# Side-chain replacements in a nanobody designed against an autophagy-related protein

The starting design was a nanobody (VHH) that lay across strand residues of its target, an autophagy-related protein, and reached the neighbouring helices and loops. All structures and binding effects described here were computed, not measured, and may be mistaken.

Target sequence: MAKSYFKQEHEFEKRRAEAARIRDKYPERIPVIVEKAERSDIPNIDKKKYLVPADLTVGQFVYVIRKRIKLSAEKAIFIFVDNVLPPTGAIMSAIYDEKKDADGFLYVTYSGENTFGYQISPQL

Starting nanobody sequence: QLQLVESGGGLVQAGGSLRLSCTASGSTDTMGWFRQGPGKEREFVAYIYVDVGKTYYADSVKGRFTISRDNAKNTLYLQMNSLKSEDTAVYYCAAISEDNIEKQVWGKGTRVTVSS

Modelled complex:
């Protein structure tokens, strides 16, 4: 499911105003919302809102999420933007520029599965 | 309320070294150092993004200063080597609160004087 809990809890204009303030105050940072994929067994995250350095890679940000949820080293984690798994070497600011929401936040979903959402398909 | 306490400032000869410390009273997203020299505006020195330990430096201090953090003690360090007279300033610890990422907090500053 692509539905965001943060978007359901907060009005669009409030979200847009907050993202704009963050971008004004911290132009070298991007505002990111992190949420667990629905129905994933992976632990919940206690912090949803991140002020991510523009030059951080996806792989570095995955490490941040792993630490927050205290995920064991042997367990897999994947992140998704617009239901797409970005390359670990991709730069977070480049993803932000391409995929940010209309409210100015970048929405990131994490899961224990490499298939976004509910359905599981055989890998070829 | 997040509070920052600096220490370690003093008088040092050019070419010498000094280490500044800053202890935070709570969780931080980012910690860093700024400085203000006589008659100058406050300028960025270095910061660390706490969660991954990634560091950033002003060009004027690269290769001479090293920022680091002891996570267990919630303490930020600035190791300053090869000091020059232009490094003379009040050095301020700064942090972005993890509880409110729109809030930036400053310490009271610690004075560093580099004599020739």
């Amino acid at each position: 499911m692509a539905k965001s809990y943060f978007k359901q809890e907060h009005e669009f204009e409030k979200r847009r105003a907050e993202a704009a303030r963050i971008r004004d105050k911290y132009p070298e940072r991007i505002p990111v919302i992190v949420e667990k994929a629905e129905r994933s067994d992976i632990p919940n995250i206690d912090k949803k809102k991140y002020l991510v350095p523009a030059d951080l890679t996806v792989g570095q940000f995955v490490y941040v999420i792993r630490k927050r949820i205290k995920l064991s080293a042997e367990k897999a984690i994947f992140i998704f933007v617009d239901n797409v798994l970005p390359p670990t070497g991709a730069i977070m600011s480049a993803i932000y520029d391409e995929k940010k929401d209309a409210d100015g936040f970048l929405y990131v979903t994490y899961s224990g599965e490499n298939t976004f959402g509910y359905q599981i398909s055989p890998q070829l | 309320q997040l509070q920052l306490v600096e220490s370690g400032g003093g008088l040092v000869q050019a070419g010498g070294s000094l280490r500044l410390s800053c202890t935070a009273s709570g969780s931080t997203d980012t910690m860093g150092w700024f400085r203000q020299g006589p008659g100058k505006e406050r300028e960025f020195v270095a910061y660390i993004y706490v969660d991954v330990g990634k560091t950033y430096y002003a060009d004027s201090v690269k290769g001479r200063f090293t920022i680091s953090r002891d996570n267990a003690k919630n303490t930020l360090y600035l190791q300053m080597n090869s000091l020059k007279s232009e490094d003379t300033a009040v050095y301020y610890c700064a942090a972005i609160s993890e509880d409110n990422i729109e809030k930036q907090v400053w310490g009271k500053g610690t004075r560093v004087t580099v004599s020739s």

Numbering is sequential along each chain and follows no antibody scheme. Binder Tyr49 rested on target Pro53 and Leu56, binder Ile96 on target Tyr26, and binder Ile101 on target Lys49 and Leu51. Around these contacts, the binder's Asp29, Glu98 and Glu102 formed salt bridges with basic target residues, while its Lys54 and Tyr56 engaged target Asp55.

## Tyrosine 49 to aspartate

The binder was modified by replacing tyrosine 49 with aspartate, and its predicted affinity fell sharply. The ring had covered target Pro53 and Leu56, a nonpolar patch that a short, charged side chain probably suits poorly. No reliable pose emerged for the variant, and the starting design was retained.

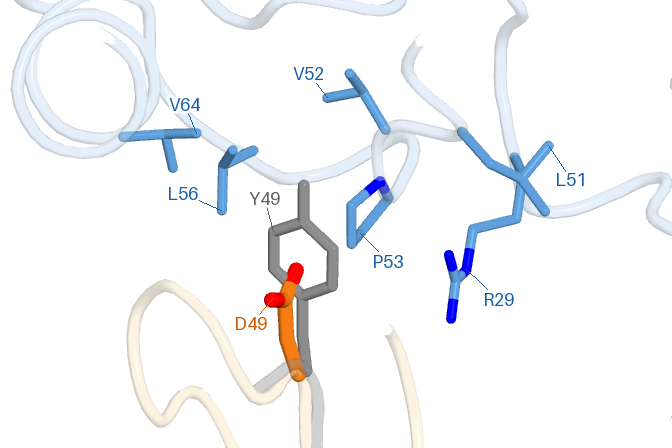
Tyrosine 49 (gray) to aspartate (orange), overlaid on the earlier pose, with target residues including Pro53, Leu56 and Val64 in blue. Dashes in these pictures mark polar contacts in a single prediction; only those that persist from model to model count as bonds in the text.

## Threonine 30 to tryptophan

The predicted effect of threonine 30 to tryptophan on affinity was beneficial. Threonine had hydrogen-bonded to target Arg29. Tryptophan instead lay against target Arg29 and Pro53 and hydrogen-bonded to the backbone of target Leu51. An indole offers both a broad face and a hydrogen-bond donor, which plausibly suited these strand residues. This variant became the best design so far.

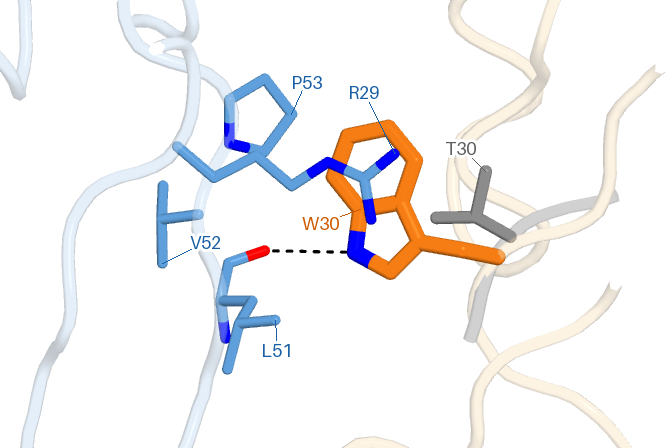
Threonine 30 to tryptophan, beside target Arg29, Leu51 and Pro53.

## Tryptophan 30 to serine

With tryptophan 30 changed to serine, modelled binding appeared diminished. Serine restored the hydrogen bond to target Arg29 but gave up the ring's packing and the bond to the backbone of target Leu51. A small hydroxyl side chain again seemed insufficient here, and tryptophan was kept.

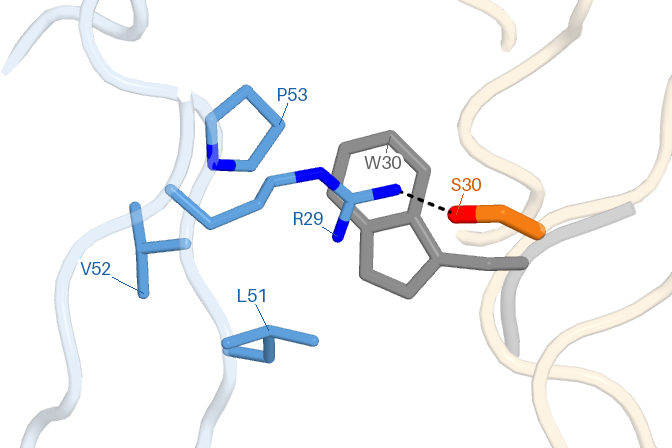
Tryptophan 30 to serine, beside target Arg29, Leu51 and Pro53.

## Isoleucine 96 to methionine

In short, isoleucine 96 to methionine was far worse for predicted binding. Isoleucine had leaned on target Tyr26, whereas the variant could not be placed with any certainty. Both residues are hydrophobic, so the branched, less flexible shape of isoleucine may have mattered. The replacement was dropped.

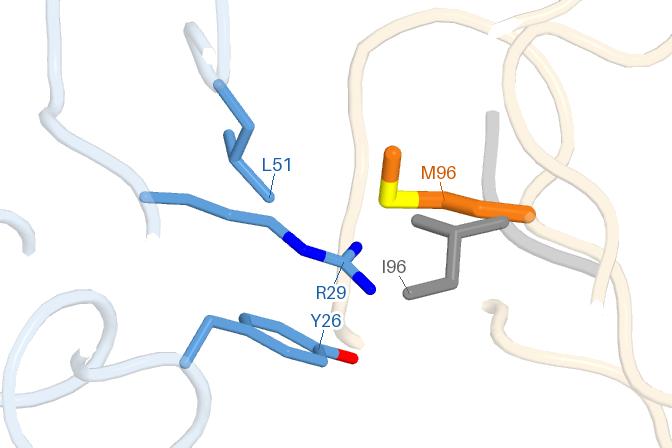
Isoleucine 96 to methionine, overlaid on the earlier pose, with target Tyr26, Arg29 and Leu51.

## Lysine 54 to arginine

What lysine 54 to arginine did to computed binding was weaken it greatly. Arginine kept the salt bridge to target Asp55, lost the packing against it and added a hydrogen bond to target Gln60. Elsewhere, binder Glu98 lost its bond to the backbone of target Leu51, though other contacts formed. These mixed changes did not explain so large a decline, and lysine stayed.

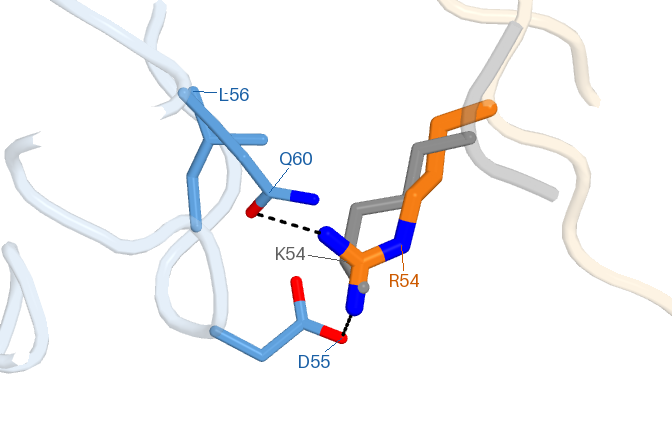
Lysine 54 to arginine, near target Asp55, Leu56 and Gln60.

## Tyrosine 47 to histidine

When the binder was modified through tyrosine 47 to histidine, its predicted affinity dropped steeply. The tyrosine had only grazed target Glu28 and Arg29, yet the variant had no dependable pose and was set aside. Direct contacts did not account for this result.

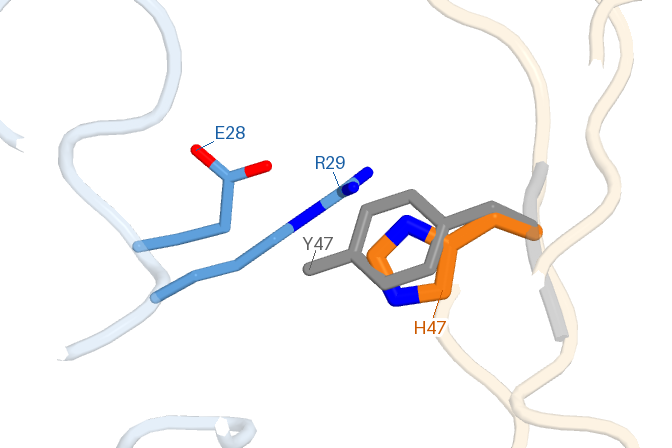
Tyrosine 47 to histidine, overlaid on the earlier pose, with target Glu28 and Arg29.

## Glutamate 102 to aspartate

Essentially no effect on affinity was expected from glutamate 102 to aspartate. Either acid formed a salt bridge with target Arg21 while sitting near the like charge of target Glu18, suggesting that this helical site tolerated both lengths. Glutamate was retained.

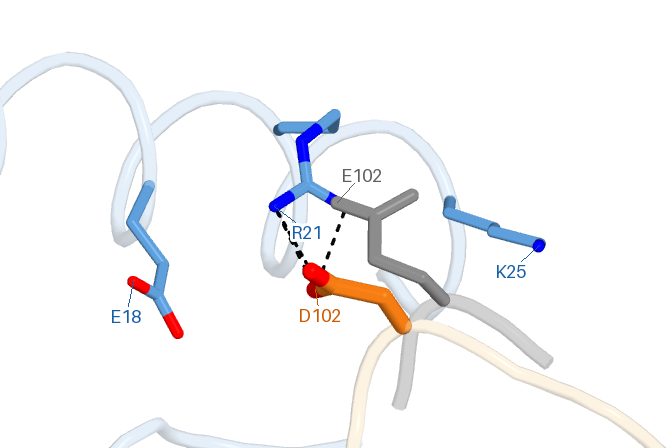
Glutamate 102 to aspartate, near target Glu18, Arg21 and Lys25.

## Tyrosine 47 to asparagine

In the presence of tyrosine 47 to asparagine, predicted binding appeared greatly diminished. As with histidine, no trustworthy pose was obtained. Given its marginal contact with target Glu28 and Arg29, the larger tyrosine may have supported the nanobody's own binding surface. It remained in place.

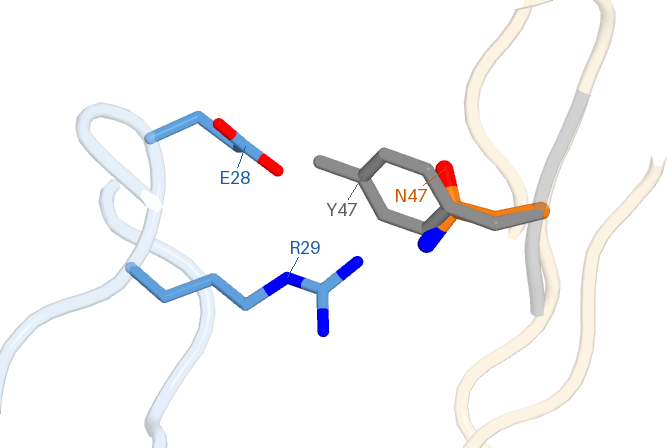
Tyrosine 47 to asparagine, overlaid on the earlier pose, with target Glu28 and Arg29.

## Glutamine 104 to glutamate

In a word, the prediction for glutamine 104 to glutamate was better. Glutamate preserved the hydrogen bond to target Tyr26, settled against that residue and target Lys25, and formed a salt bridge with the lysine. The added charge pairing probably helped, although contacts also shifted elsewhere. The replacement joined Trp30 in the best design so far.

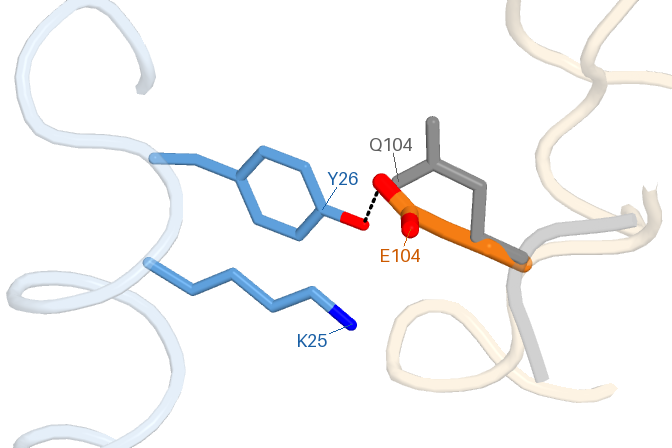
Glutamine 104 to glutamate, beside target Lys25 and Tyr26.

## Glutamate 98 to tyrosine

Changing glutamate 98 to tyrosine left computed binding much as it was. The salt bridge to target Arg68 gave way to ring contacts with target Asp46, Lys47 and Arg68 and a hydrogen bond to that aspartate. Binder Asp51 meanwhile gained salt bridges to target Lys67 and Arg68. Gains and losses may have cancelled, and glutamate was kept.

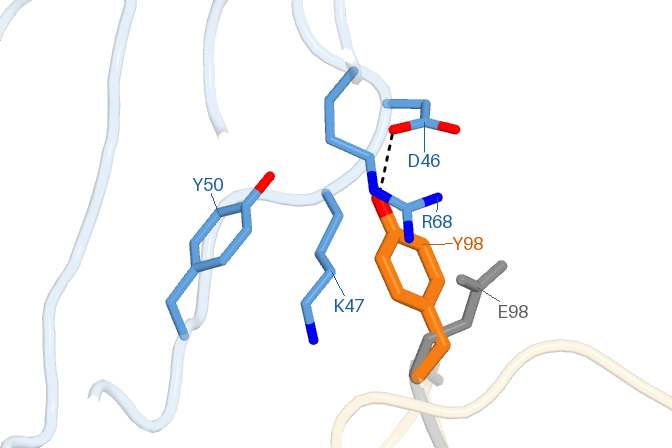
Glutamate 98 to tyrosine, among target Asp46, Lys47 and Arg68.

## Isoleucine 101 to lysine

The binder was next altered by isoleucine 101 to lysine, and its expected affinity fell. Isoleucine had nestled among target Ile22, Lys49 and Leu51, whereas the new side chain only brushed target Lys49. A positive charge was probably ill suited to a largely nonpolar site bordered by another lysine. Isoleucine was retained.

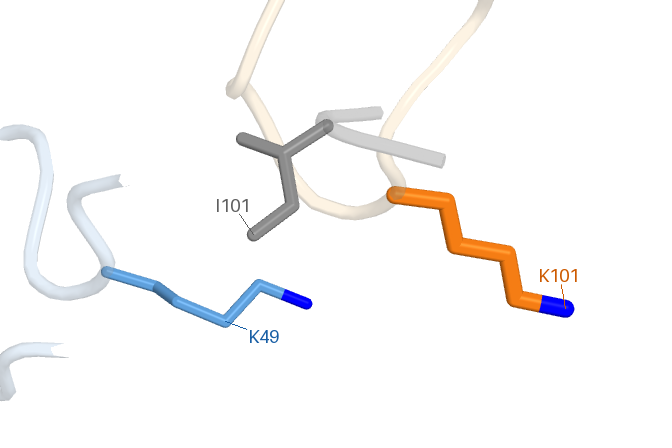
Isoleucine 101 to lysine, with the earlier binder overlaid on the new pose, near target Lys49.

## Aspartate 29 to glutamine

The computed effect of aspartate 29 to glutamine on affinity was favourable. A salt bridge to target Lys47 was exchanged for hydrogen bonds to the backbone of target Lys49 and Leu51 and contact with target Tyr50. The longer side chain, whose amide both donates and accepts hydrogen bonds, apparently matched this strand. Binder Thr28 also gained a backbone hydrogen bond to target Arg68, while binder Glu104 lost its salt bridge. Gln29 was carried forward with Trp30 and Glu104.

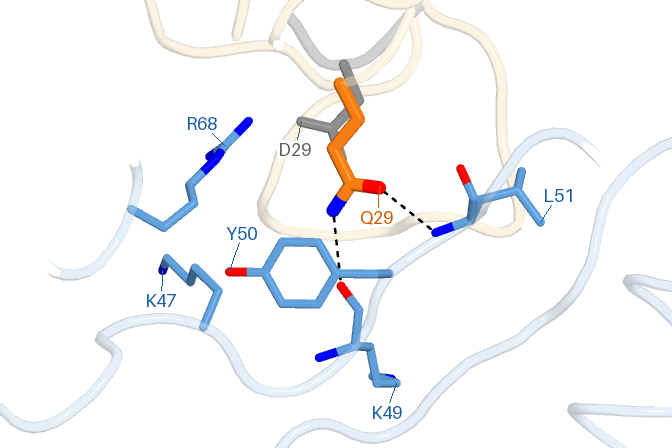
Aspartate 29 to glutamine, alongside target Lys47, Lys49, Tyr50 and Leu51.

## Glutamine 29 to tryptophan

With glutamine 29 changed to tryptophan, modelled binding appeared much weaker. The indole lay against target Tyr50 and Arg68 but made neither hydrogen bond to the strand backbone. Aspartate had lacked those bonds too, supporting the inference that they underlay the advantage of glutamine, which stayed.

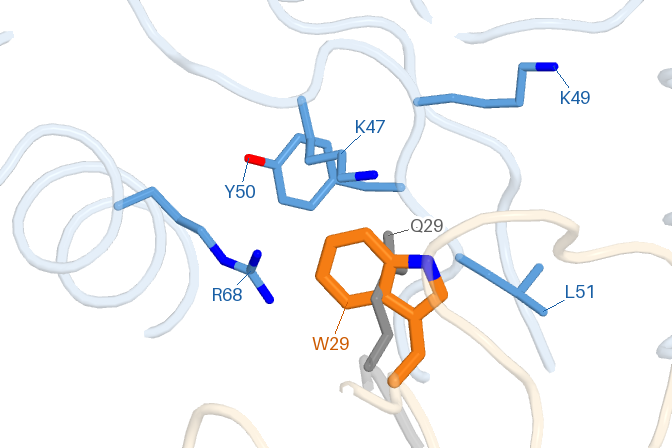
Glutamine 29 to tryptophan, alongside target Lys49, Tyr50, Leu51 and Arg68.

## Valine 52 to isoleucine

Summed up in a word, valine 52 to isoleucine was neutral for predicted binding. Contact moved from target Leu56 to Gln60, Tyr63 and Val64 on the adjoining target helix, and binder Thr28 lost its bond to target Arg68. Either branched side chain seemed adequate, and valine was kept.

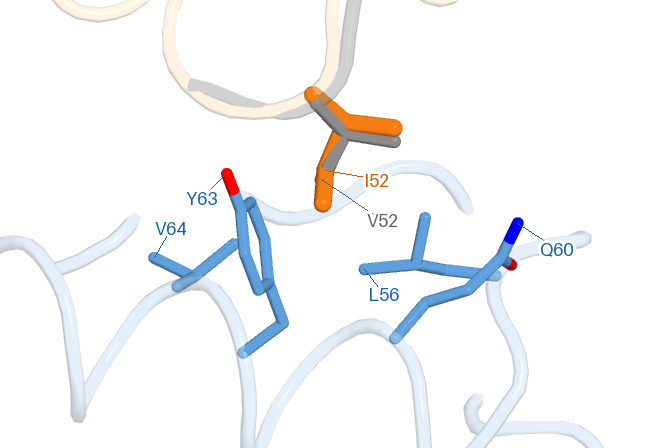
Valine 52 to isoleucine, near target Leu56, Gln60, Tyr63 and Val64.

## Aspartate 51 to glutamine

What aspartate 51 to glutamine did to predicted binding was weaken it. Glutamine maintained the contact with target Val64 and the backbone hydrogen bond to target Lys67, but not the salt bridge to target Arg68. Losing a negative charge beside these basic residues was a likely cause, although some contacts elsewhere also lapsed. Aspartate was retained.

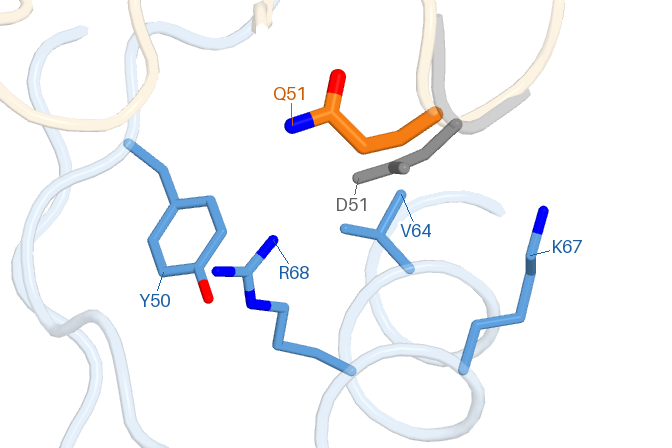
Aspartate 51 to glutamine, near target Val64, Lys67 and Arg68.

## Tyrosine 49 to phenylalanine

The binder was modified through tyrosine 49 to phenylalanine, and its predicted affinity held roughly steady. The ring still covered target Pro53 and Val64, though no longer target Leu56. Together with the aspartate variant, this suggested that the ring mattered more than the hydroxyl. Tyrosine stayed.

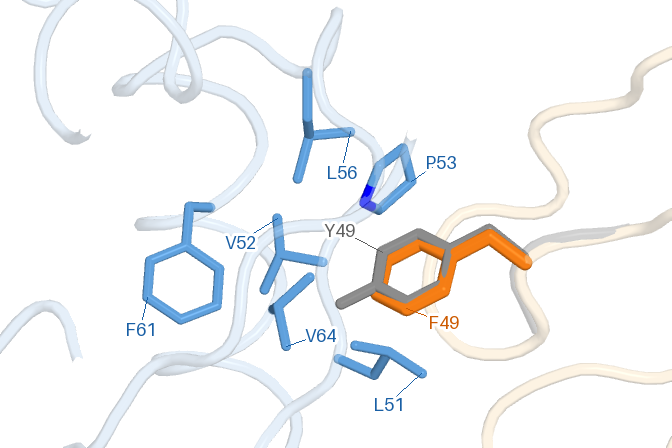
Tyrosine 49 to phenylalanine, near target Pro53, Leu56 and Val64.

## Aspartate 51 to threonine

The expected effect of aspartate 51 to threonine on affinity was detrimental. Threonine touched target Tyr63, Val64 and Lys67 but lost both the backbone hydrogen bond and the salt bridge to target Arg68. Two uncharged replacements had now fared worse, pointing to a role for the charge, and aspartate was again kept.

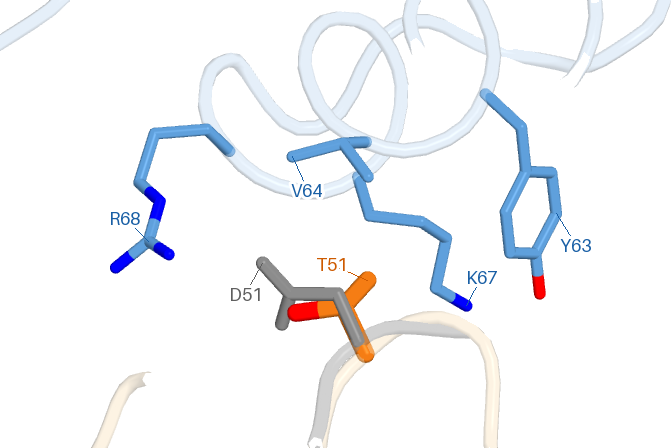
Aspartate 51 to threonine, near target Tyr63, Val64, Lys67 and Arg68.

## Tryptophan 30 to glutamine

In the presence of tryptophan 30 to glutamine, computed binding appeared reduced. Glutamine hydrogen-bonded to target Arg29 and preserved the bond to the backbone of target Leu51. Like threonine and serine, however, it lacked the packing against target Arg29 and Pro53, which was therefore the likelier source of tryptophan's advantage. The replacement was not adopted.

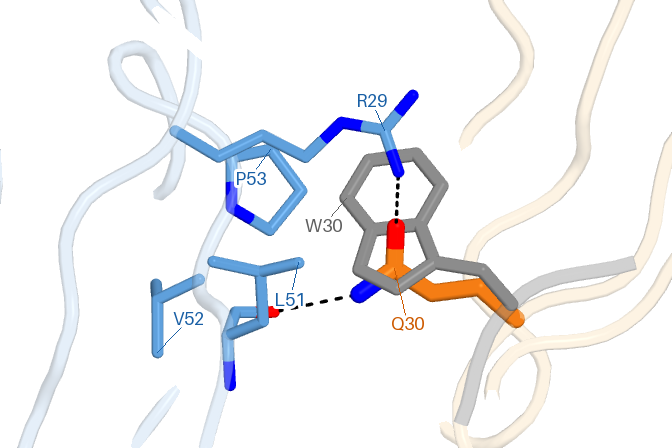
Tryptophan 30 to glutamine, beside target Arg29, Leu51 and Pro53.

## The final design and what the predictions favoured

The best design overall combined aspartate 29 to glutamine, threonine 30 to tryptophan and glutamine 104 to glutamate. It was predicted to bind far better than the starting design, and its interface was modelled with confidence.

Final nanobody sequence: QLQLVESGGGLVQAGGSLRLSCTASGSTQWMGWFRQGPGKEREFVAYIYVDVGKTYYADSVKGRFTISRDNAKNTLYLQMNSLKSEDTAVYYCAAISEDNIEKEVWGKGTRVTVSS

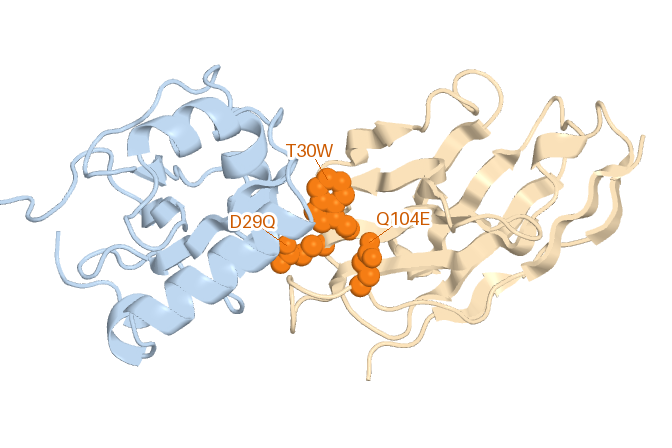
The final complex, with the target in pale blue, the binder in pale orange and the side chains that differ from the start as orange spheres.

The predictions favoured a binder that met the target strand from Lys49 to Pro53 with both hydrogen bonds and nonpolar surface. On the binder, this meant glutamine at 29 to bond with the strand backbone, tryptophan at 30, an aromatic ring at 49 and isoleucine at 101. Acidic side chains were preferred at binder positions 51 and 104, near basic residues on the target helices, although the salt bridge from Glu104 did not persist in the final model. Binder positions 52, 98 and 102 each tolerated the one alternative tried.

The predictions argued against placing charge at binder positions 49 or 101, tryptophan at 29, or smaller polar residues at 30 or 47. They also favoured leaving binder Ile96 and Lys54 intact, since even chemically similar replacements there carried large computed penalties.